Mutational analysis of a nanobody designed against TsaE

The starting design is a 115-residue nanobody, modelled against a helical face and an adjoining loop of the tRNA threonylcarbamoyladenosine biosynthesis protein TsaE from Bacteroidota. Numbering is sequential along each chain, without an antibody scheme.

Target: MITIELQTIAAIEDVARQIISATKGKNIICFYGTMGAGKTTLIRAICKVLGVADVVTSPTFALVNEYTSANGTPIYHFDFYRIKRINEVYDFGYEEYFYNPDALCLVEWPELIEQILPIDGVTNIHINVNTDGSRTLQISA

Starting design: EVQLVESGGGLVQTGDSLRLSCAASGSDIDLREMAWFRQAPGKQRELVARVIPGGYTDYADFAKVRFTISRDTAKQTVYLQMSSLRPEDTAVYYCAVAQGGEAYWGQGTQVTVSS

Structure prediction before any mutation:
């Protein structure tokens, strides 16, 4: 368990670097938090630190957006907010992404698909919004 | 409540075959990753083989030729068929399932391969 405080948005790239270091060797990062907690903003910062040139946005009707880091690593950004049934994930062919050891999967709303998460290779990040508007991040495997 | 019970371990000789079984309850093994891991004394637990929904399988390099993972969904049982066993295969073998964002493990079954 690693705890990181994010006092203001100005520190978000430093927090992203800490997350990247803490998750080395694992190919899936799951982001838990309420709507508006900053999941997509944090994912954008992680992608920026990894050298993604594209504008990173949450997927809308597709389950995943695909990017490439500066060193050629595939980065897959999932948002499961809109799924209604787990069968949509099976039909999508999620295993091509989650079981690719050479890629990084960044997952929003993982609580809707927990039953298909792999046994290993998963890091969980819980984003808690504090009363002063800062965030506390709890990182666990 | 998820429960996994391994069986079929034992003492065998180099070159023997052995089939491990893992009986699962409280989980639908058709819908989950099921895996075999092993842990030798003083070593970290390592993947042997996994099967995921849709039937795709994945094996550690040492297991690709000699071991086969399979499942019987009617019996809710996962198997590991081990062939051409070697002393370095000596370990406790664990069955695992991923459910609800957590991994569940059996208590393990000992496999000992003598020379």
């Amino acid at each position: 368990m690693i705890t990181i405080e994010l006092q203001t948005i100005a520190a978000i790239e430093d927090v992203a670097r800490q997350i990247i270091s803490a998750t080395k060797g694992k190919n899936i990062i799951c982001f838990y938090g309420t709507m508006g907690a900053g999941k997509t903003t944090l994912i954008r910062a992680i992608c920026k630190v990894l050298g993604v040139a594209d504008v990173v946005t949450s997927p809308t009707f597709a389950l995943v957006n695909e990017y490439t880091s500066a060193n050629g690593t595939p980065i897959y950004h999932f948002d499961f907010y809109r799924i209604k049934r787990i069968n949509e994930v099976y039909d999508f062919g999620y295993e091509e992404y989650f079981y690719n050891p050479d890629a990084l999967c960044l997952v929003e709303w993982p609580e809707l698909i927990e039953q298909i998460l792999p046994i290993d290779g998963v890091t969980n990040i819980h984003i808690n919004v504090n009363t002063d508007g800062s965030r506390t991040l709890q990182i666990s495997a | 409540e998820v429960q996994l019970v391994e069986s079929g371990g034992g003492l065998v000789q180099t070159g023997d075959s052995l089939r491990l079984s893992c009986a699962a309850s409280g989980s639908d093994i058709d819908l989950r990753e099921m895996a075999w891991f092993r842990q030798a004394p003083g070593k970290q637990r390592e993947l042997v083989a996994r099967v995921i929904p849709g039937g795709y399988t994945d094996y550690a390099d040492f297991a690709k030729v000699r071991f086969t993972i399979s499942r019987d969904t009617a019996k809710q049982t996962v198997y590991l068929q081990m062939s051409s066993l070697r002393p370095e295969d000596t370990a406790v073998y664990y069955c695992a399932v991923a459910q609800g964002g957590e991994a569940y493990w059996g208590q393990g079954t000992q496999v000992t391969v003598s020379s």

The nanobody surrounds the target's loop residue Ile119 with Glu33 from CDR1, Ala96 and Ala98 from CDR3, and the framework residues Phe37 and Trp105. Its CDR2 lies against the target's Tyr90, Glu95 and Tyr99, and forms a salt bridge from Arg50 to the target's Asp120. All structures and outcomes here are computed predictions, untested by experiment. Each step mutates the incumbent, the best design so far, and is compared with it. Mutated residues always belong to the nanobody, and the partners named for them to TsaE.

The first step changes Leu31 to Tyr and Gly100 to Tyr. The leucine backbone hydrogen-bonds to Tyr90, while the glycine grazes Glu114 and Gln115. The variant scores below the incumbent and has no reliable pose. Either ring might crowd the interface, but their effects cannot be separated.

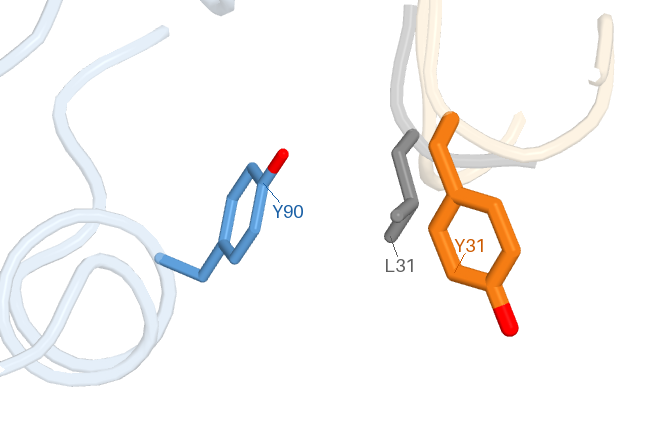
Leu31 to Tyr beside the target's Tyr90, with the old side chain gray, the new one orange and target residues blue. Each close-up shows one of several predicted models, with close polar atoms joined by dashes; some don't hold up in repeat predictions, and the text doesn't count them.

The next mutation is Gly101 to Lys, at a CDR3 position that brushes Glu114 and Leu117. The result is a poorer predicted binder, with an uncertain placement. Although lysine could pair with the glutamate, the loop may need glycine's small size or flexibility.

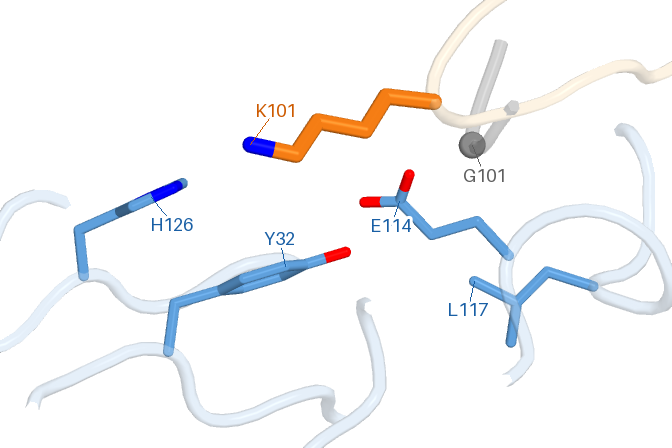
Gly101 to Lys, with the target's Tyr32, Glu114, Leu117 and His126.

Glu33 to Tyr is then combined with Pro53 to Leu. The glutamate rests against Tyr99 and Ile119, hydrogen-bonding to the former and to the backbone of the latter, though it lies near the like-charged Asp120. The proline contacts Tyr90. This pair is inferior by the score and does not dock convincingly. Loss of the carboxylate or of proline's rigidity could be responsible.

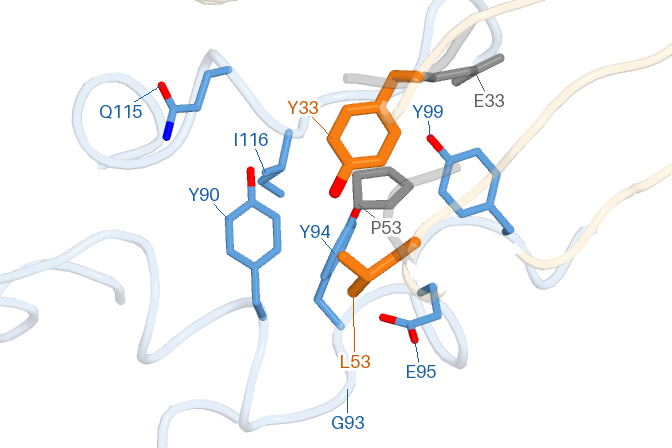
Glu33 to Tyr and Pro53 to Leu, overlaid on the earlier pose, near the target's Tyr90, Tyr94, Glu95 and Tyr99.

Glu33 to Leu, made alone, alters the same contacts with Tyr99 and Ile119. It is expected to be a weaker binder, and its position is unresolved. Leucine's side chain cannot hydrogen-bond, which suggests that the glutamate's bonds outweigh any repulsion from Asp120.

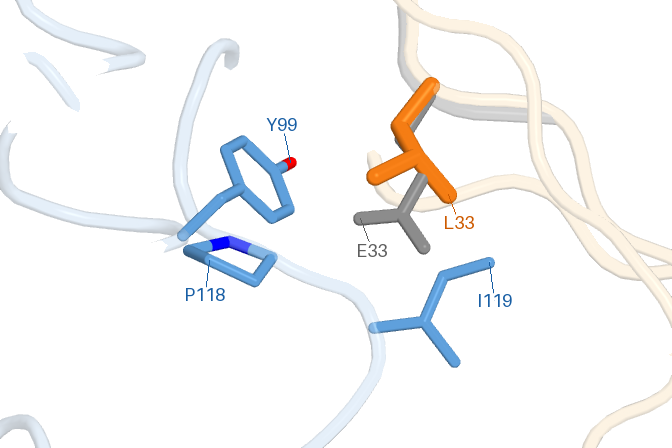
Glu33 to Leu, overlaid on the earlier pose, with the target's Tyr99, Pro118 and Ile119.

Arg32 to Leu and Val97 to Pro replace residues in marginal contact with Gln115 and Ile119, respectively. Together they score below the incumbent, without a dependable pose. Proline may distort the base of CDR3, though losing the arginine could also matter.

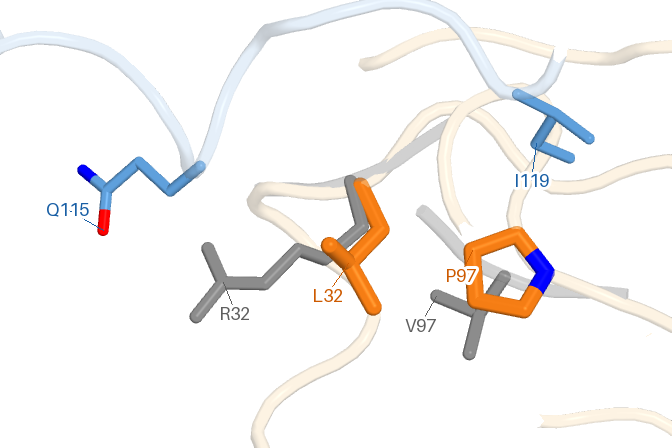
Arg32 to Leu and Val97 to Pro, overlaid on the earlier pose, with the target's Gln115 and Ile119.

Gly101 to Arg revisits the glycine at the edge of Glu114 and Leu117. The variant is a poorer predicted binder and cannot be placed with confidence. As with lysine, a long cationic side chain seems ill suited to this turn.

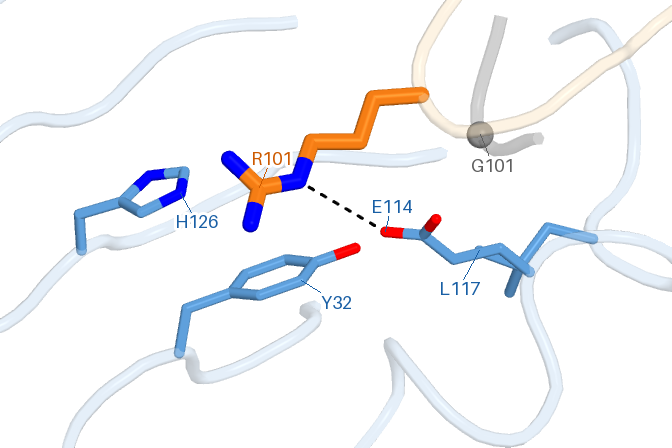
Gly101 to Arg, with the target's Tyr32, Glu114, Leu117 and His126.

Ala35 to Val enlarges a residue that just reaches Ile119. It proves inferior by the score, and no clear binding mode emerges. The branched side chain may take up room that the isoleucine needs.

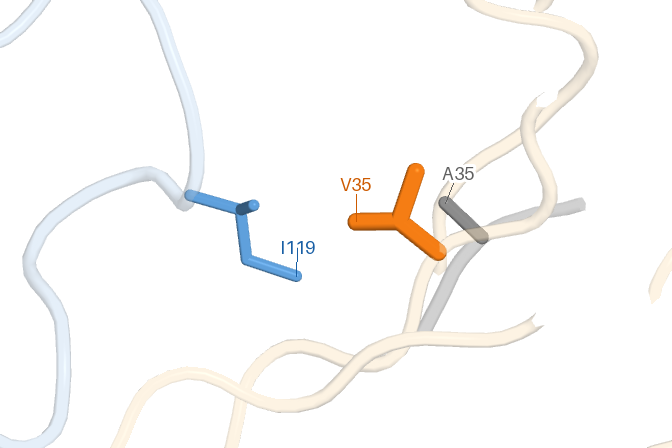
Ala35 to Val beside the target's Ile119.

Pro53 to Trp changes the CDR2 residue lying against Tyr90. A weaker binder is expected, again with no settled pose. Like the earlier leucine, tryptophan adds bulk and removes a backbone constraint, either of which could spoil the fit against the helices.

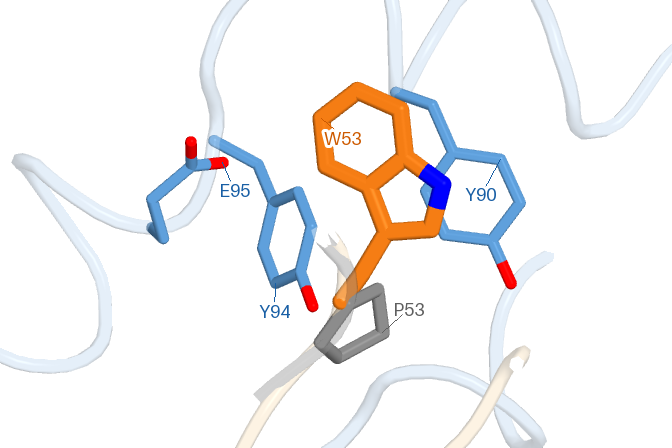
Pro53 to Trp, with the target's Tyr90, Tyr94 and Glu95.

Arg32 to Asn and Ala35 to Arg alter the light contacts with Gln115 and Ile119. The double mutant scores below the incumbent and docks unreliably. A large charged group beside the hydrophobic Ile119 is a plausible cause, although it is not isolated here.

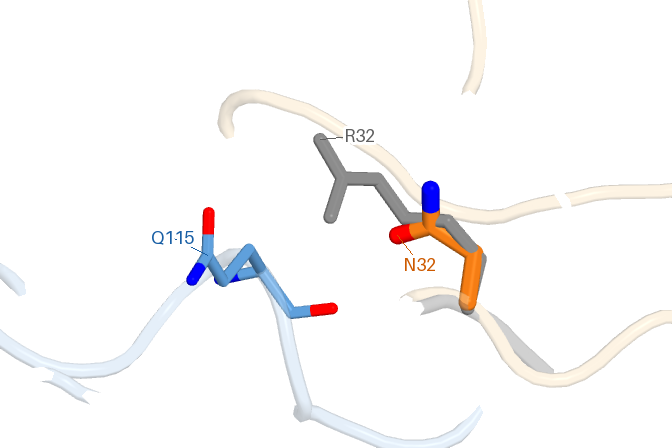
Arg32 to Asn, overlaid on the earlier pose, beside the target's Gln115.

Leu31 to Gly removes the side chain of the residue whose backbone bonds to Tyr90. The variant is a better predicted binder and becomes the incumbent. Gly31 only skims Tyr90 and Gln115, but Pro53 gains a backbone hydrogen bond to Tyr94 and contact with Ile116, and Tyr56 meets Glu95. Both the Arg50 salt bridge to Asp120 and Glu33's unfavorable approach to that aspartate disappear. Removing the leucine apparently lets CDR2 settle differently against the helices.

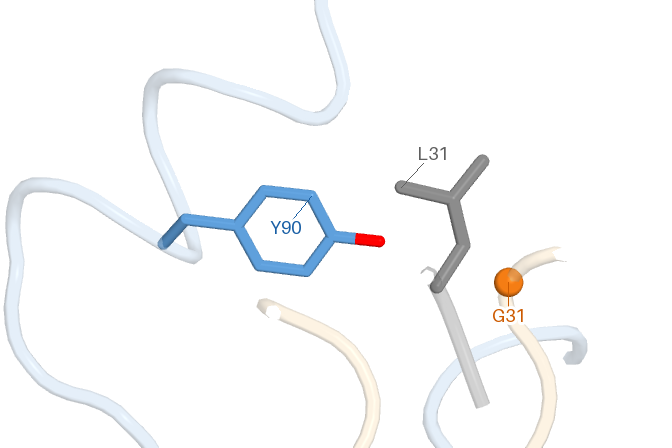
Leu31 to Gly beside the target's Tyr90.

Arg32, which now lies against Gln115, is next changed to His. The variant scores about level with the incumbent and is not retained. The pose shifts and the histidine finds no lasting partner, so the arginine appears dispensable at this stage.

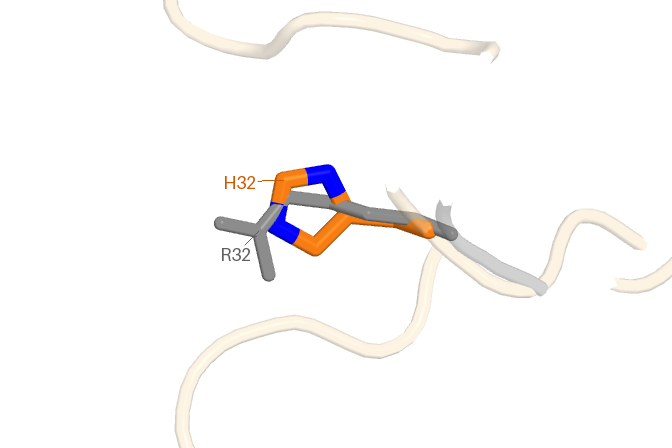
Arg32 to His, with the old binder overlaid on the new pose and no target residue near enough to draw.

Ala103 to Gly trims a CDR3 residue in contact with Ile119. This design is expected to be a much stronger binder and is carried forward. Gly103 forms a hydrogen bond with Ile119, backbone to backbone. Losing the methyl group probably lets the two main chains approach closely enough to pair.

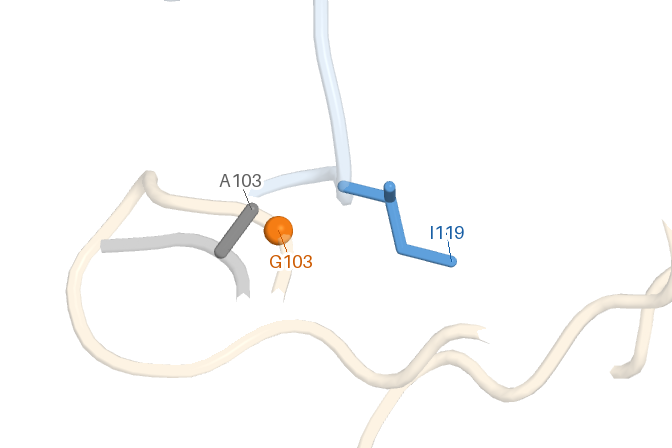
Ala103 to Gly beside the target's Ile119.

Gln99 to His and Glu102 to Lys follow. The glutamine has no persistent partner, and the glutamate grazes Pro118 and Ile119. The pair is superior by the score, and both mutations are kept. His99 lightly meets Glu114, as Lys102 does Ile119. Elsewhere, Arg32 gains a salt bridge to Glu114 and contact with Gln115, and the Gly100 backbone bonds to Glu114. A more positive loop may suit this acidic surface, but neither mutation can be credited alone.

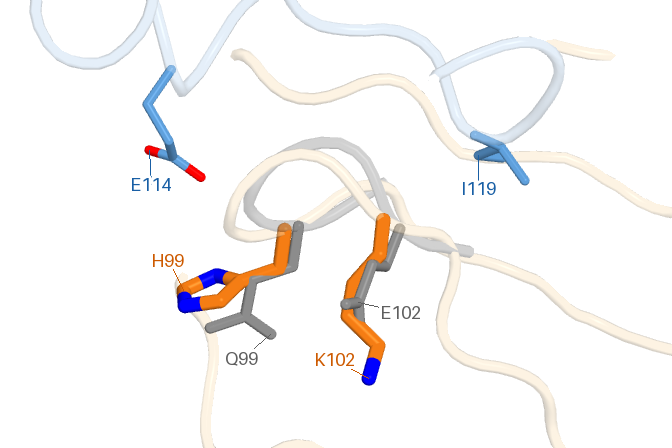
Gln99 to His and Glu102 to Lys, with the target's Glu114 and Ile119.

Arg32 to His is repeated, with the arginine now bridging to Glu114 and resting on Gln115. This time the variant scores far below the incumbent and lacks a credible pose. Shorter and mostly neutral, histidine probably cannot maintain the salt bridge. The cost of a mutation thus depends on the surrounding design.

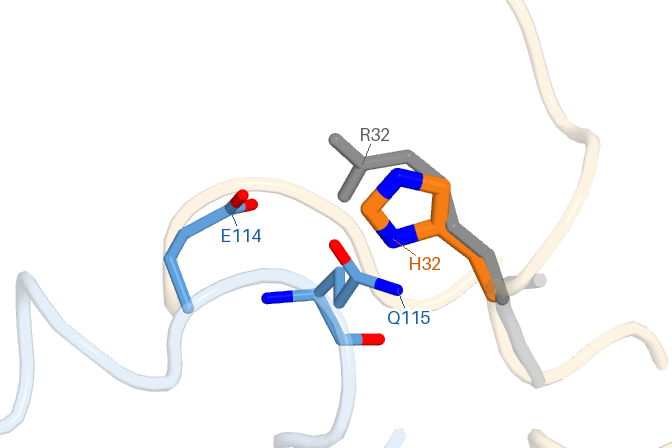
Arg32 to His, overlaid on the earlier pose, with the target's Glu114 and Gln115.

Gly31 to Asn accompanies Ile52 to Gly. The glycine skims Tyr90 and Gln115, and the isoleucine lies against Tyr99. The outcome is a much poorer predicted binder of uncertain orientation. Renewed bulk at position 31, lost hydrophobic cover for Tyr99, or both could explain it.

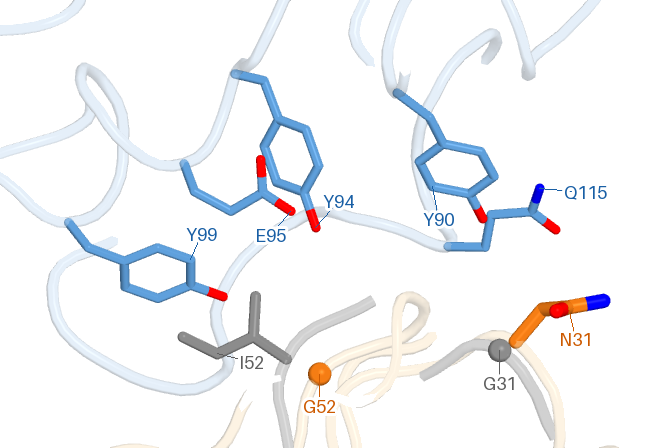
Gly31 to Asn and Ile52 to Gly, with the target's Tyr90, Tyr94, Glu95, Tyr99 and Gln115.

His99 to Arg exchanges a residue at the fringe of Glu114. The score is essentially unchanged, and histidine stays. Arginine makes equally slight contact, while a backbone hydrogen bond to the target's Asn124 passes from Gly101 to Gly100. Added charge here seems to bring little when no salt bridge forms.

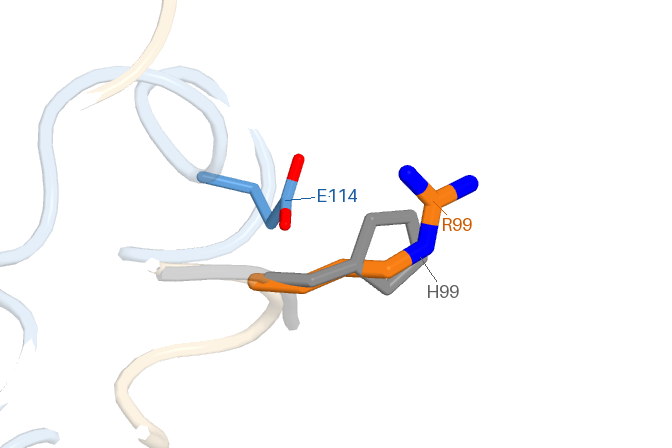
His99 to Arg beside the target's Glu114.

Gly31 to Leu restores the original residue near Tyr90 and Gln115, while Gly100 to Asn alters the backbone partner of Glu114. The combination is far inferior by the score, with no trustworthy pose. The earlier gain from removing leucine implicates position 31, but the CDR3 turn may also need its glycine.

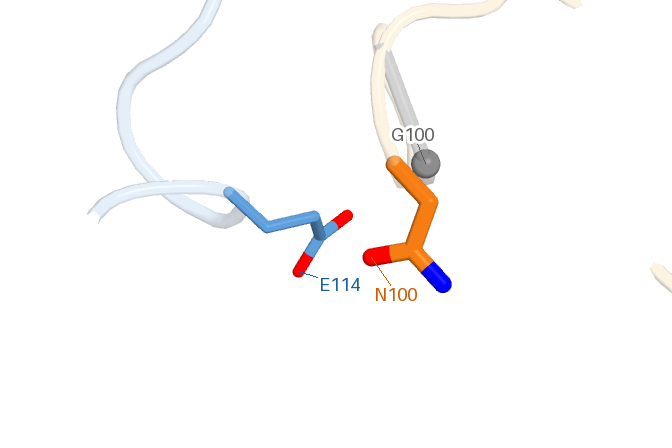
Gly100 to Asn, overlaid on the earlier pose, beside the target's Glu114.

Met34 to Val shortens a CDR1 residue in faint contact with Ile119. The variant scores above the incumbent and replaces it. Valine's contact is just as faint, so the interface does not explain the gain.

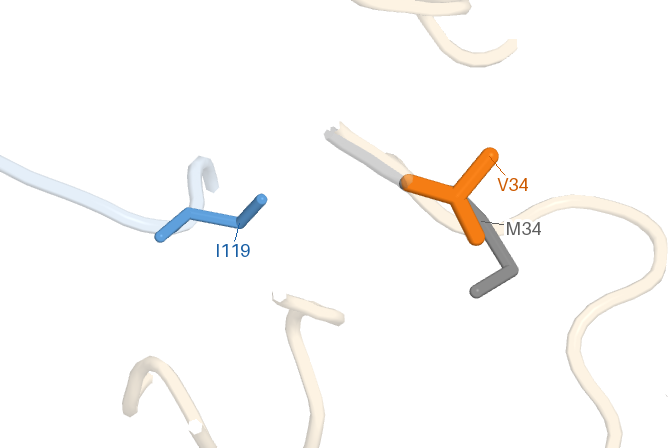
Met34 to Val beside the target's Ile119.

This design is the best overall, carrying Leu31 to Gly, Met34 to Val, Gln99 to His, Glu102 to Lys and Ala103 to Gly. It is a far better predicted binder than the start, with a confidently modelled interface.

Final design: EVQLVESGGGLVQTGDSLRLSCAASGSDIDGREVAWFRQAPGKQRELVARVIPGGYTDYADFAKVRFTISRDTAKQTVYLQMSSLRPEDTAVYYCAVAHGGKGYWGQGTQVTVSS

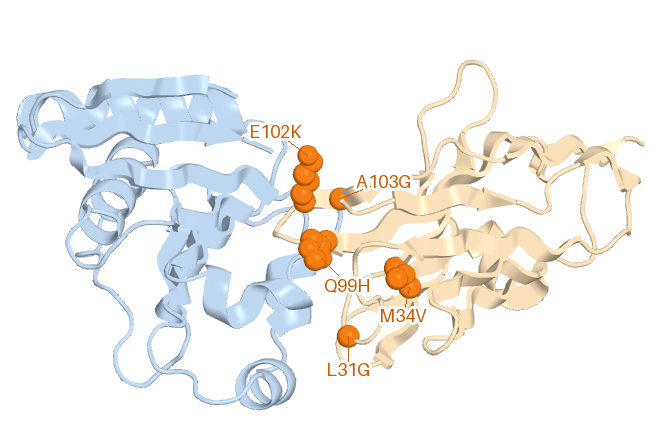
The final complex, with the target pale blue, the nanobody pale orange and the side chains that differ from the start as orange spheres.

The predictions favor a binder that encloses the target's Ile119, using small side chains at Ala96 and Ala98, the ring of Trp105 and a backbone hydrogen bond from Gly103. The target's Tyr99 is best served by the Glu33 carboxylate, with Arg50 and Ile52 alongside, while the compact Pro53 suits Tyr94 and Ile116. The target's Glu114 calls for a long cationic partner at Arg32, and the backbones of Gly100 and Gly101 engage Glu114 and Asn124. A salt bridge to Asp120 appears unnecessary. Glycine is preferred at nanobody positions 31 and 103. The predictions disfavor larger residues at positions 35, 53 and 101, and probably 100, as well as hydrophobic replacements for Glu33 or loss of Arg32 once its salt bridge has formed.